Designing a nanobody against an ArsR-type helix-turn-helix protein

The starting design is a 118-residue nanobody, modelled lying against the helices and C-terminal tail of a bacterial HTH arsR-type domain-containing protein. Nothing here is measured: the structures are computed, and the effect of each swap is judged from how a model rates the interface.

Target sequence: MPRQPQSPEPDEIELGAVLSALADPHRRRVVRALVHDVDASERSCTSFGLDLSKSTRSHHFKVLREAGLVRQVDRGNRSGVTLRRQDLDARFPGLLALIGDEDGD

Starting nanobody: EVQLQESGGGLVQAGGSLRLSCAASGSTFSTSFMGWYRQAPGKQREVVAVISSRGSTLYVDSVKGRFTISRDNAKNTVYLQMNSLKPEDTAVYYCNVVGGEYGPAGEWGKGTLVTVSS

Folding the sequences together gives this model.
Amino acid sequence: MPRQPQSPEPDEIELGAVLSALADPHRRRVVRALVHDVDASERSCTSFGLDLSKSTRSHHFKVLREAGLVRQVDRGNRSGVTLRRQDLDARFPGLLALIGDEDGD
Amino acid sequence: EVQLQESGGGLVQAGGSLRLSCAASGSTFSTSFMGWYRQAPGKQREVVAVISSRGSTLYVDSVKGRFTISRDNAKNTVYLQMNSLKPEDTAVYYCNVVGGEYGPAGEWGKGTLVTVSS
């Protein structure tokens, strides 16, 4: 297993991979919620209203992490999630505005 | 099911322009993100431009300032205006729905070939 986890460096983030990660409505809900929180507050992985098993939820955050959309922080008794906003804005100007523009219901 | 038909490709000299069209049928086009993709010979298909259901746009760096994606929801059509074309833009261009609940296989159209000569 590689020493570094499955998160791309900022210059390795690929737009196609980001869009593929956003194909799932649960992952879109997570990312859109993070985009709308412009204070970049860390949120618990359980705070997004996903009615999913722990293993399914963990899978979704793994996909988001590997695409370069989010960073997870281990807080011991829970995982915190933040959007990689600065990296994404630098790499793809306009991407986060586009994600936030989707009609998320 | 979503059926996509790309058109407007052709042979053009460097510096020239083409306008691609993508007609979509039988779908929730007006609520979908749409994208243009391209695949050069021996390369992976890559995203070129994306347009949200509300008209916000995003482009990869290599085409920014030269390509413009647009949509006409009344006609269920997405367009790609390509200006200042370069030989490296040579590829088969595809449109598709971006993200969402759409099925996987069979949603790509045949594409439309753009060849840019030097």
């Amino acid at each position: 297993m590689p020493r570094q986890p499955q998160s791309p460096e900022p210059d390795e983030i690929e737009l196609g991979a980001v869009l593929s990660a956003l194909a799932d409505p649960h992952r879109r809900r997570v990312v859109r919620a993070l985009v709308h929180d412009v204070d970049a507050s860390e949120r618990s992985c359980t705070s997004f209203g996903l009615d999913l098993s722990k293993s399914t939820r963990s899978h979704h955050f793994k996909v988001l992490r590997e695409a370069g959309l989010v960073r997870q922080v281990d807080r011991g008794n829970r995982s915190g999630v933040t959007l990689r906003r600065q990296d994404l804005d630098a790499r793809f100007p306009g991407l986060l505005a586009l994600i936030g523009d989707e009609d998320g219901d | 099911e979503v059926q996509l038909q790309e058109s407007g490709g052709g042979l053009v000299q460097a510096g020239g322009s083409l306008r691609l069209s993508c007609a979509a049928s039988g779908s929730t086009f007006s609520t979908s993100f749409m994208g243009w993709y391209r695949q050069a010979p021996g390369k992976q298909r890559e995203v070129v431009a994306v347009i949200s259901s509300r008209g916000s746009t995003l482009y990869v760096d290599s085409v920014k300032g030269r390509f413009t994606i647009s949509r006409d929801n009344a006609k269920n059509t997405v367009y790609l205006q390509m200006n200042s074309l370069k030989p490296e833009d040579t590829a088969v261009y595809y449109c598709n729905v971006v993200g969402g609940e759409y099925g996987p296989a069979g949603e790509w159209g045949k594409g439309t070939l753009v060849t840019v000569s030097s």

Residues are numbered sequentially along each chain, not by an antibody scheme. The target presents a patch of helical leucines beside an acidic tail. The binder's framework V47 rests on target L15 and L19, V98 in CDR3 on L19, and F33 in CDR1 on L98 and E102. From CDR2, V50 and S56 meet target L98, L58 meets L15 and L95, and S52, R54 and S56 form hydrogen bonds with target D101. Each candidate is made from the running best and compared with it.

1. What does F33H do in CDR1? The model finds this candidate more likely to bind, and it becomes the running best. Histidine keeps phenylalanine's contacts with target L98 and E102 and adds a hydrogen bond to E102. A polar ring plausibly suits this border between leucine and acid. Elsewhere, binder V60 takes over from V47 at target L15, binder K64 bonds to the backbone of target R91 despite their like charges, and binder S56 loses its bond to D101.

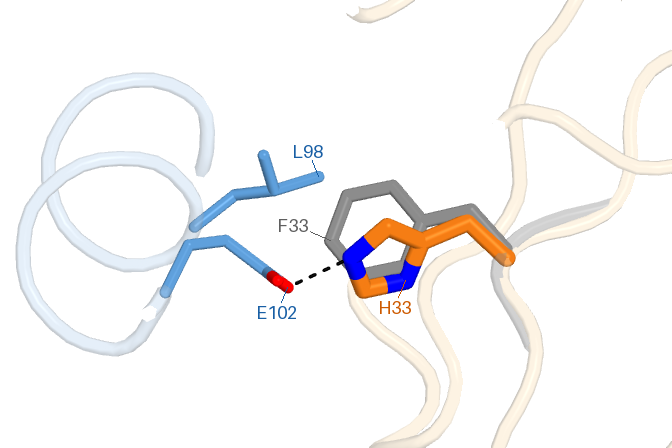
F33H beside target L98 and E102, with the old binder laid onto the new pose, the old side chain in gray, the new one in orange and target residues in blue. In every panel, a dashed line is a polar contact in that particular model; some don't hold up in repeat predictions, and the text doesn't count them.

2. How does L58F fare in CDR2? Binding becomes far less likely, by the model, and L58 stays. The leucine nestles among target L15, F92 and L95, whereas the phenylalanine version cannot be placed with confidence. A rigid ring may be too bulky for this hydrophobic hollow.

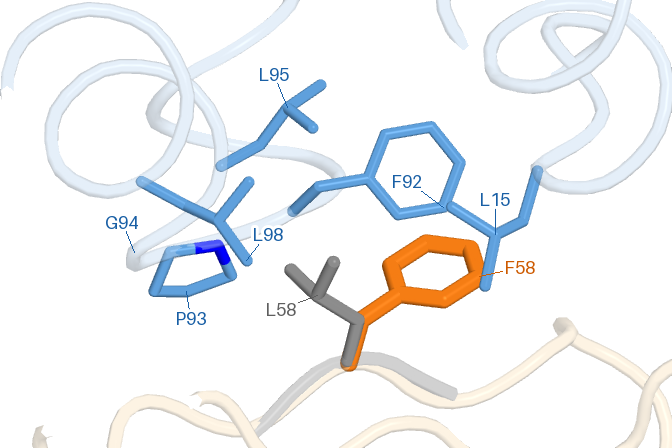
L58F laid onto the earlier design's pose, with target L15, F92, L95 and L98 among the residues drawn.

3. What about Y59R, one position along? This candidate is predicted to be much less likely to bind and is dropped. The tyrosine only grazes target L15 and F92, yet arginine leaves the model without a reliable complex. A charge may be unwelcome here, but such light contacts do not explain so large an effect.

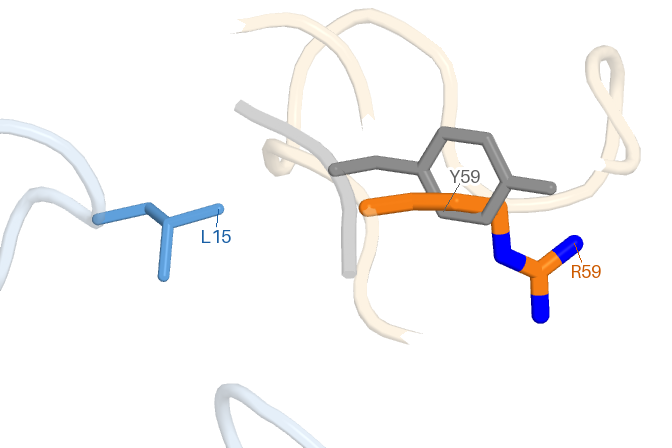
Y59R, shown with target L15.

4. And Y59I at the same position? Again the predicted chance of binding falls steeply, so tyrosine remains. Isoleucine is uncharged and hydrophobic, but it too gives no dependable placement. Charge alone therefore cannot account for both results. The tyrosine may support the binder's own structure around CDR2.

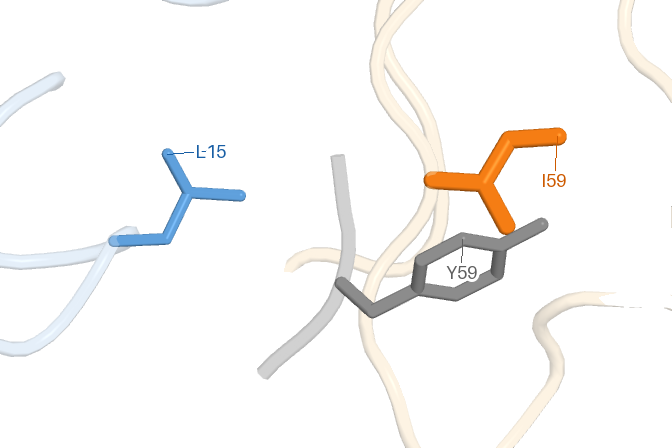
Y59I, shown with target L15.

5. What happens when S56A and Y59A are made together in CDR2? The model rates the pair far less likely to bind, and neither is kept. Binder position 56 skims target G94 before and after, while A59 keeps a faint contact with L15 and loses F92. New CDR3 contacts, from binder G100 and E101 to target R28 and from E101 to A23, do not compensate. Losing tyrosine fits the earlier results, but the two swaps cannot be separated.

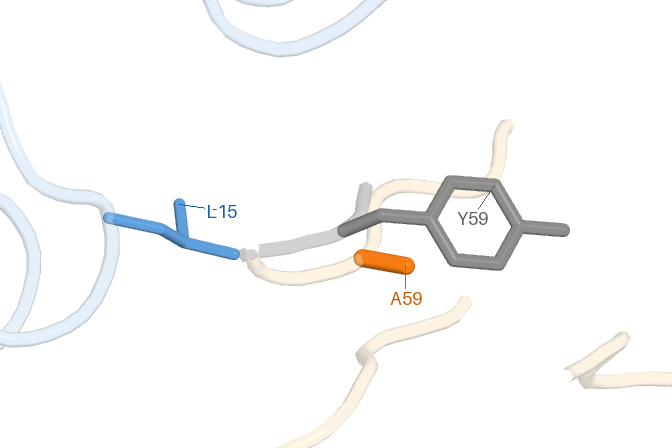
Y59A, shown with target L15.

6. What does E101V bring to the binder's CDR3? It makes binding less likely in the model and is set aside. The glutamate lies loosely near target L19, L22, A23 and R28, whereas valine presses against target R28 and E102. Binder Y102 gains a bond to the backbone of target I99, but H33 loses its bond to target E102. That loss, or the removal of a negative charge near R28, may outweigh the closer packing.

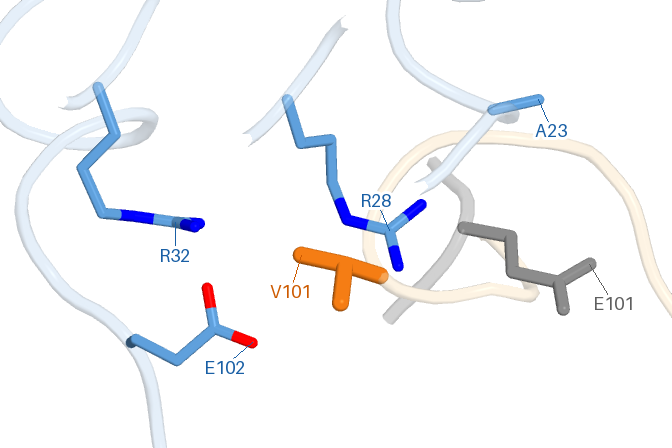
Binder E101V, with target A23, R28, R32 and E102.

7. How does the model respond to G100A in CDR3? The candidate is about as likely to bind as the running best, which keeps its glycine. Either residue merely brushes target R28, and binder R54 loses its packing against D101. The added methyl group seems to be tolerated without finding anything to grip.

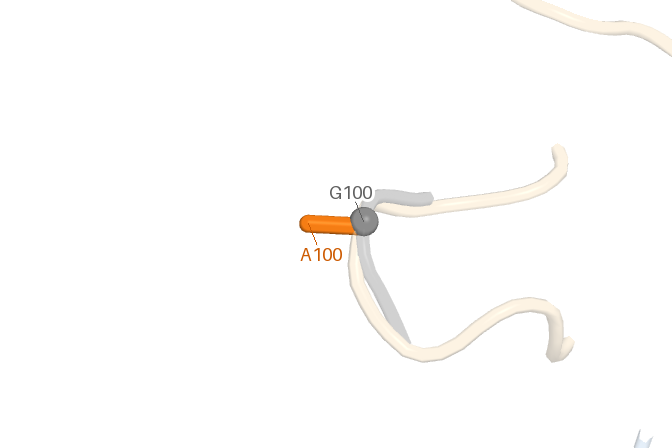
G100A, with no target residue close enough to be drawn.

8. What comes of T57W in CDR2? Predicted binding becomes less likely, and threonine stays. Threonine sits at the fringe of target P93, and the much larger tryptophan manages only glancing contact with P93 and G94. Binder Y102 also loses a hydrogen bond to target R32. The ring appears to add bulk without being buried against the target.

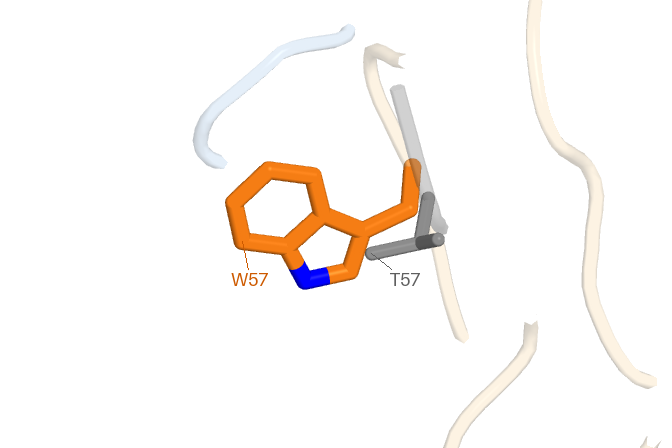
T57W, with no target residue close enough to be drawn.

9. Returning to CDR1, what does H33R do? By the model, this candidate is far less likely to bind, so histidine is retained. H33 lies against target L98 and hydrogen bonds to E102, while the arginine version has no convincing placement. Although a positive charge might seem to suit the acidic tail, the site probably prefers a compact ring, which both phenylalanine and histidine supply.

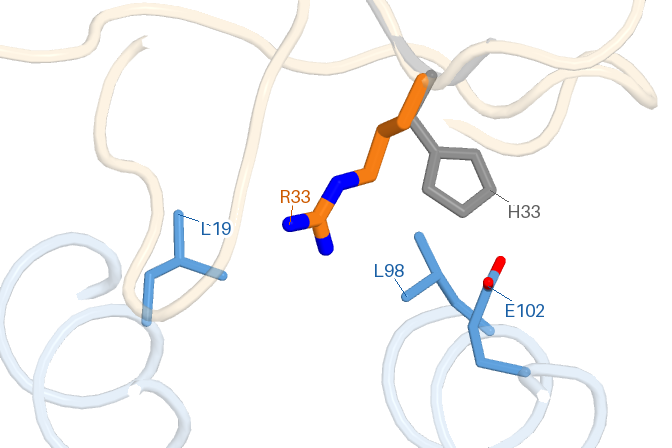
H33R laid onto the earlier design's pose, with target L19, L98 and E102.

10. How does T57Y compare with the running best? It is much less likely to bind, according to the model, and is discarded. Threonine's slight contact with target P93 gives way to a complex that cannot be confidently modelled. Both aromatics tried here do harm, perhaps by disturbing CDR2, but the contacts do not show why tyrosine costs more.

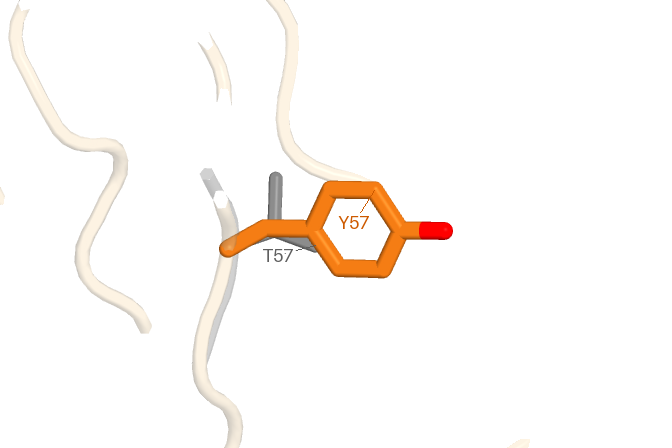
T57Y, with no target residue close enough to be drawn.

11. What is the effect of G103W in CDR3? The predicted likelihood of binding rises, making this the running best. Glycine has no lasting contact, whereas tryptophan lies against target L19, L22, R28, L98 and I99 and hydrogen bonds to the backbone of L19 and L22. Covering this largely hydrophobic surface probably drives the gain. The binder repositions, bringing its V47 onto target L15 and its P104 onto A23. In exchange, H33 loses its bond to target E102, S52 its packing against L98, and R54 its packing against D101.

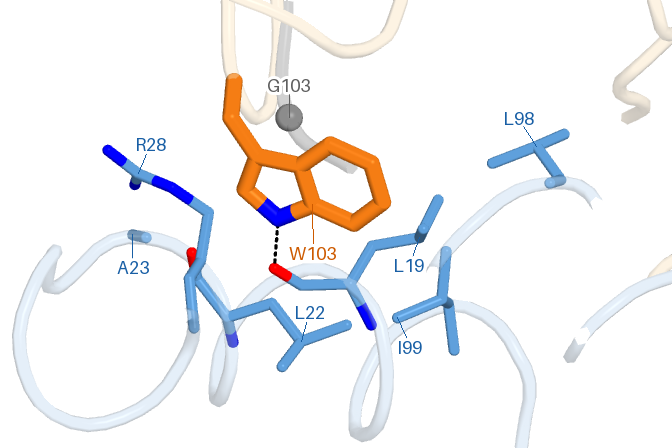
Binder G103W, with the old binder laid onto the new pose, among target L19, L22, A23, R28, L98 and I99.

12. What follows from pairing L58V in CDR2 with G99F in CDR3? The model judges the candidate more likely to bind, and both swaps carry forward. Valine keeps leucine's contacts with target L15, F92 and L95 and adds G94. Where glycine had no steady partner, F99 meets target L19, L22, R28 and L98, much of the surface that binder W103 covered. As the binder resettles, W103 leaves L22, binder V50 and S52 pick up L98, and H33 trades L98 for a bond to the backbone of target D101. Both swaps suit a hydrophobic surface, but this candidate cannot divide the credit.

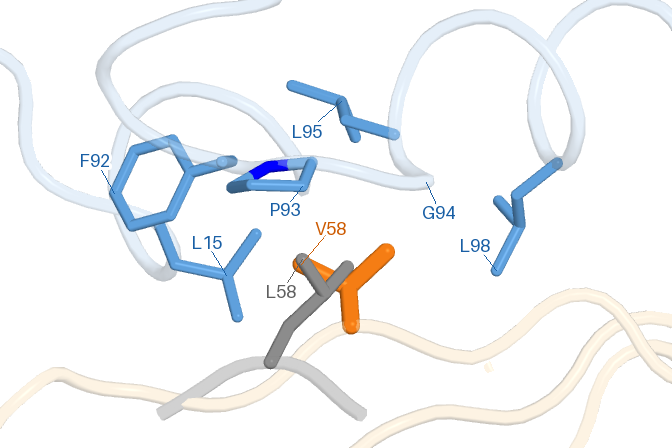
L58V, with target L15, F92, P93, G94, L95 and L98.

13. How do V50F and I51M work out together in CDR2? Modelled binding becomes far less likely, and both are rejected. V50 touches target L98, and phenylalanine extends to L15 and L19 as well, while position 51 stays marginal to L98. However, the backbone bond between binder T31 and target G104 disappears, as does H33's bond to D101. The extra bulk may prise CDR1 from the tail, though neither swap is tested alone.

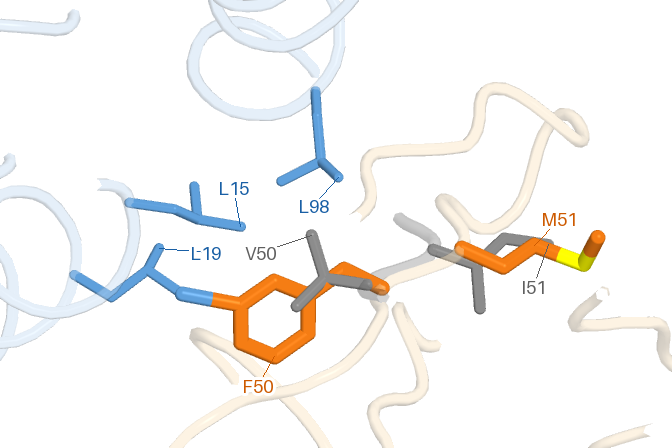
V50F and I51M, with target L15, L19 and L98.

14. What does S53D change in CDR2? The candidate is less likely to bind, by the model, so serine stays. S53 hydrogen bonds to the backbone of target E102, whereas aspartate loses that bond and puts a negative charge near target D101. Repulsion is a likely cause. The bonds from binder T31 and H33 to the tail also go, along with W103's contact with target A23.

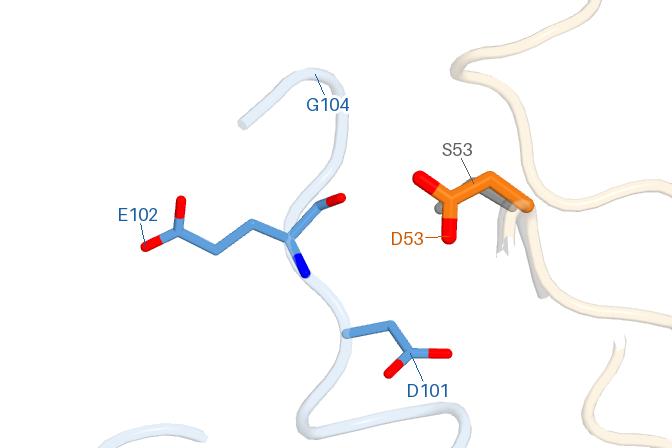
S53D, with target D101, E102 and G104.

15. Next door, what about R54Q? The model sees essentially no change in the chance of binding, and the running best keeps arginine. Both side chains rest against target D101. Since neutral glutamine serves about as well, the positive charge seems to contribute little, even beside an acid.

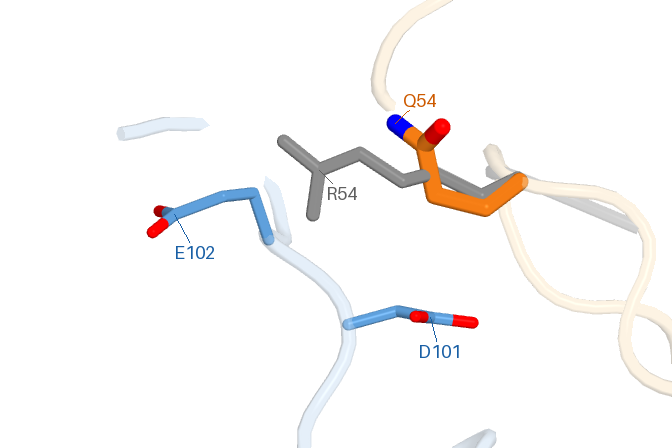
R54Q, with target D101 and E102.

16. Where does W103F in CDR3 leave the design? It is roughly as likely to bind in the model, and tryptophan is kept. By now W103 rests only on target A23. Phenylalanine has no persistent contact, and binder H33 loses its bond to target D101. Position 103 appears to matter less with binder F99 covering the leucines, a reminder that a residue's value depends on the design around it.

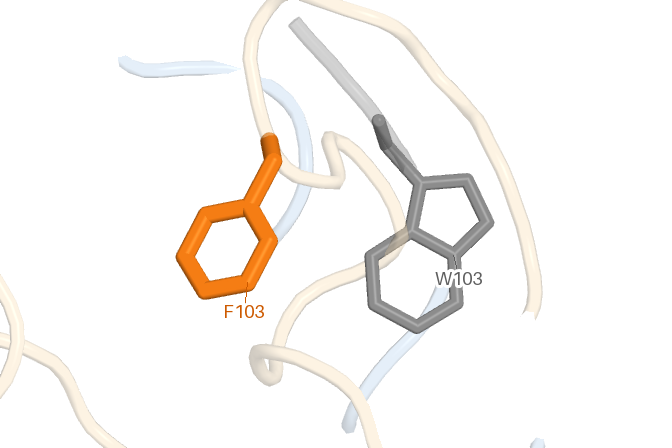
Binder W103F, with the old binder laid onto the new pose and no target residue close enough to be drawn.

17. What does V58F do in the current CDR2? The predicted chance of binding drops sharply, and valine remains. Phenylalanine still reaches target L15, F92 and L95 but loses G94. Binder T31 loses its bond to target G104, and H33 lets go of D101. As with L58F, the ring seems too large, perhaps displacing the binder enough to loosen its hold on the tail.

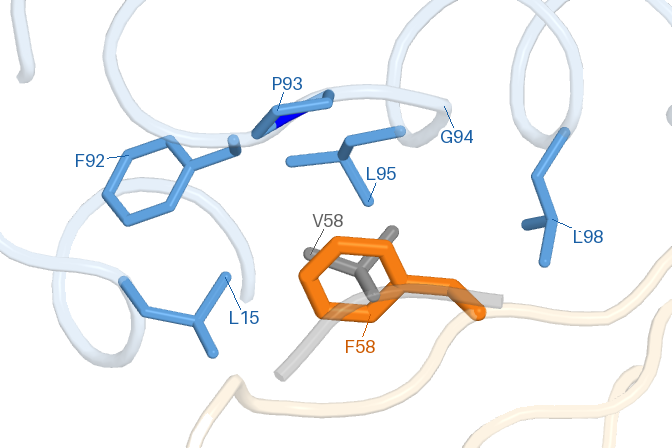
V58F, with target L15, F92, P93, G94, L95 and L98.

18. How does F99V play out in CDR3? The model considers this candidate less likely to bind, so F99 stays. The ring sits firmly against target L19, L22, R28 and L98, while valine only skims L22, R28 and E102. The bond from binder T31 to target G104 is lost too. Valine is probably too short to fill the space, which supports a contribution from phenylalanine itself.

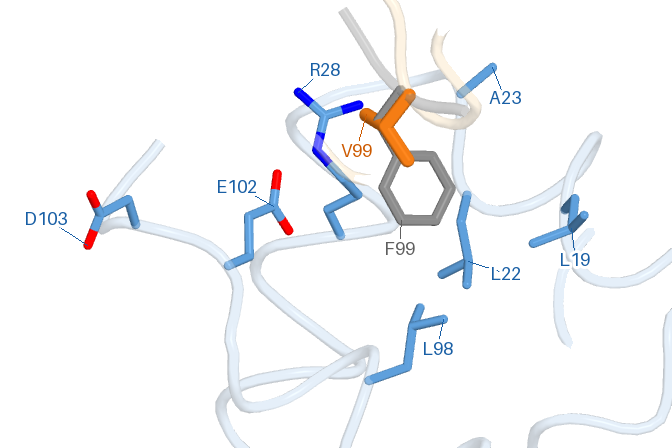
Binder F99V, with target L19, L22, R28, L98 and E102 among the residues drawn.

19. What results from S52W in CDR2? Binding is far less likely, by the model, and the swap is not taken. Serine fits against target L98 and D101 and hydrogen bonds to D101. Tryptophan touches L95 and L98 but gives up D101, and as the binder moves, its T31 and H33 lose their bonds to the tail. This spot seems to need a small polar residue more than added hydrophobic surface.

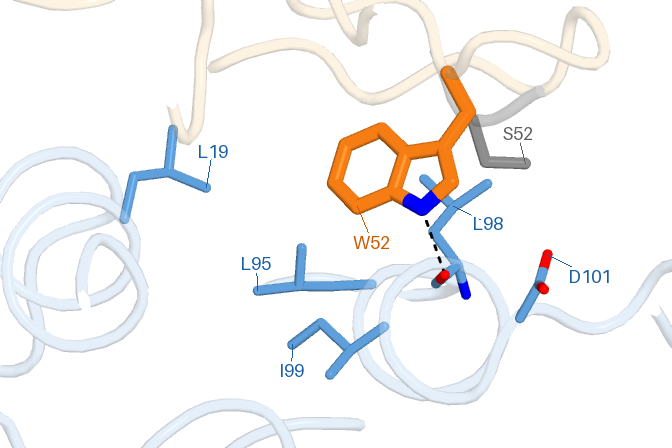
S52W, with target L19, L95, L98, I99 and D101.

The best design overall is candidate 12, carrying F33H, L58V, G99F and G103W. The model places it confidently and rates it far more likely to bind than the starting design.

Final sequence: EVQLQESGGGLVQAGGSLRLSCAASGSTFSTSHMGWYRQAPGKQREVVAVISSRGSTVYVDSVKGRFTISRDNAKNTVYLQMNSLKPEDTAVYYCNVVFGEYWPAGEWGKGTLVTVSS

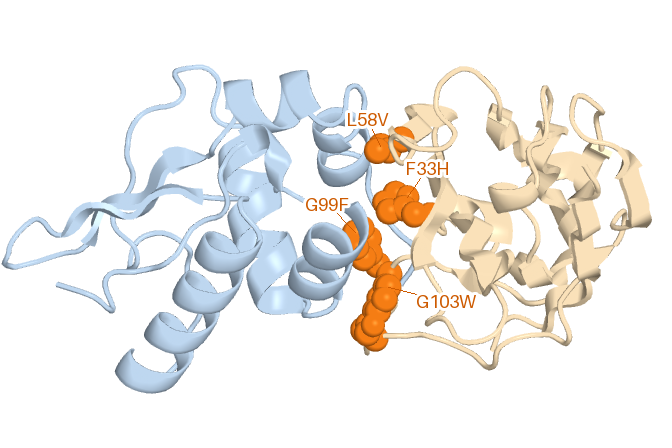
The whole final complex, with the target in pale blue, the binder in pale orange and the side chains that differ from the start as orange spheres.

For this target, the predictions favor a closely fitted hydrophobic surface over the leucines. Binder position 99 suits an aromatic ring spanning target L19, L22, R28 and L98, after which either tryptophan or phenylalanine serves at 103. Position 58 suits valine or leucine against target L15, F92 and L95. Binder valines 47, 50, 60 and 98 complete the cover, and at its edge binder D61 forms a salt bridge with target R91.

Along the acidic tail, the predictions favor compact hydrogen-bonding residues. Binder H33, S52 and S56 bond to target D101, S53 to the backbone of E102, and T31 to G104 through both backbones. Position 54 accepts arginine or glutamine.

They also favor keeping binder T57, Y59 and E101, despite their light contacts. The swaps to avoid are aromatics at 52, 57 or 58, arginine at 33, aspartate at 53, and V50F together with I51M. In the model, extra bulk pays where it covers open hydrophobic surface and tends to cost where it loosens the hold on the tail.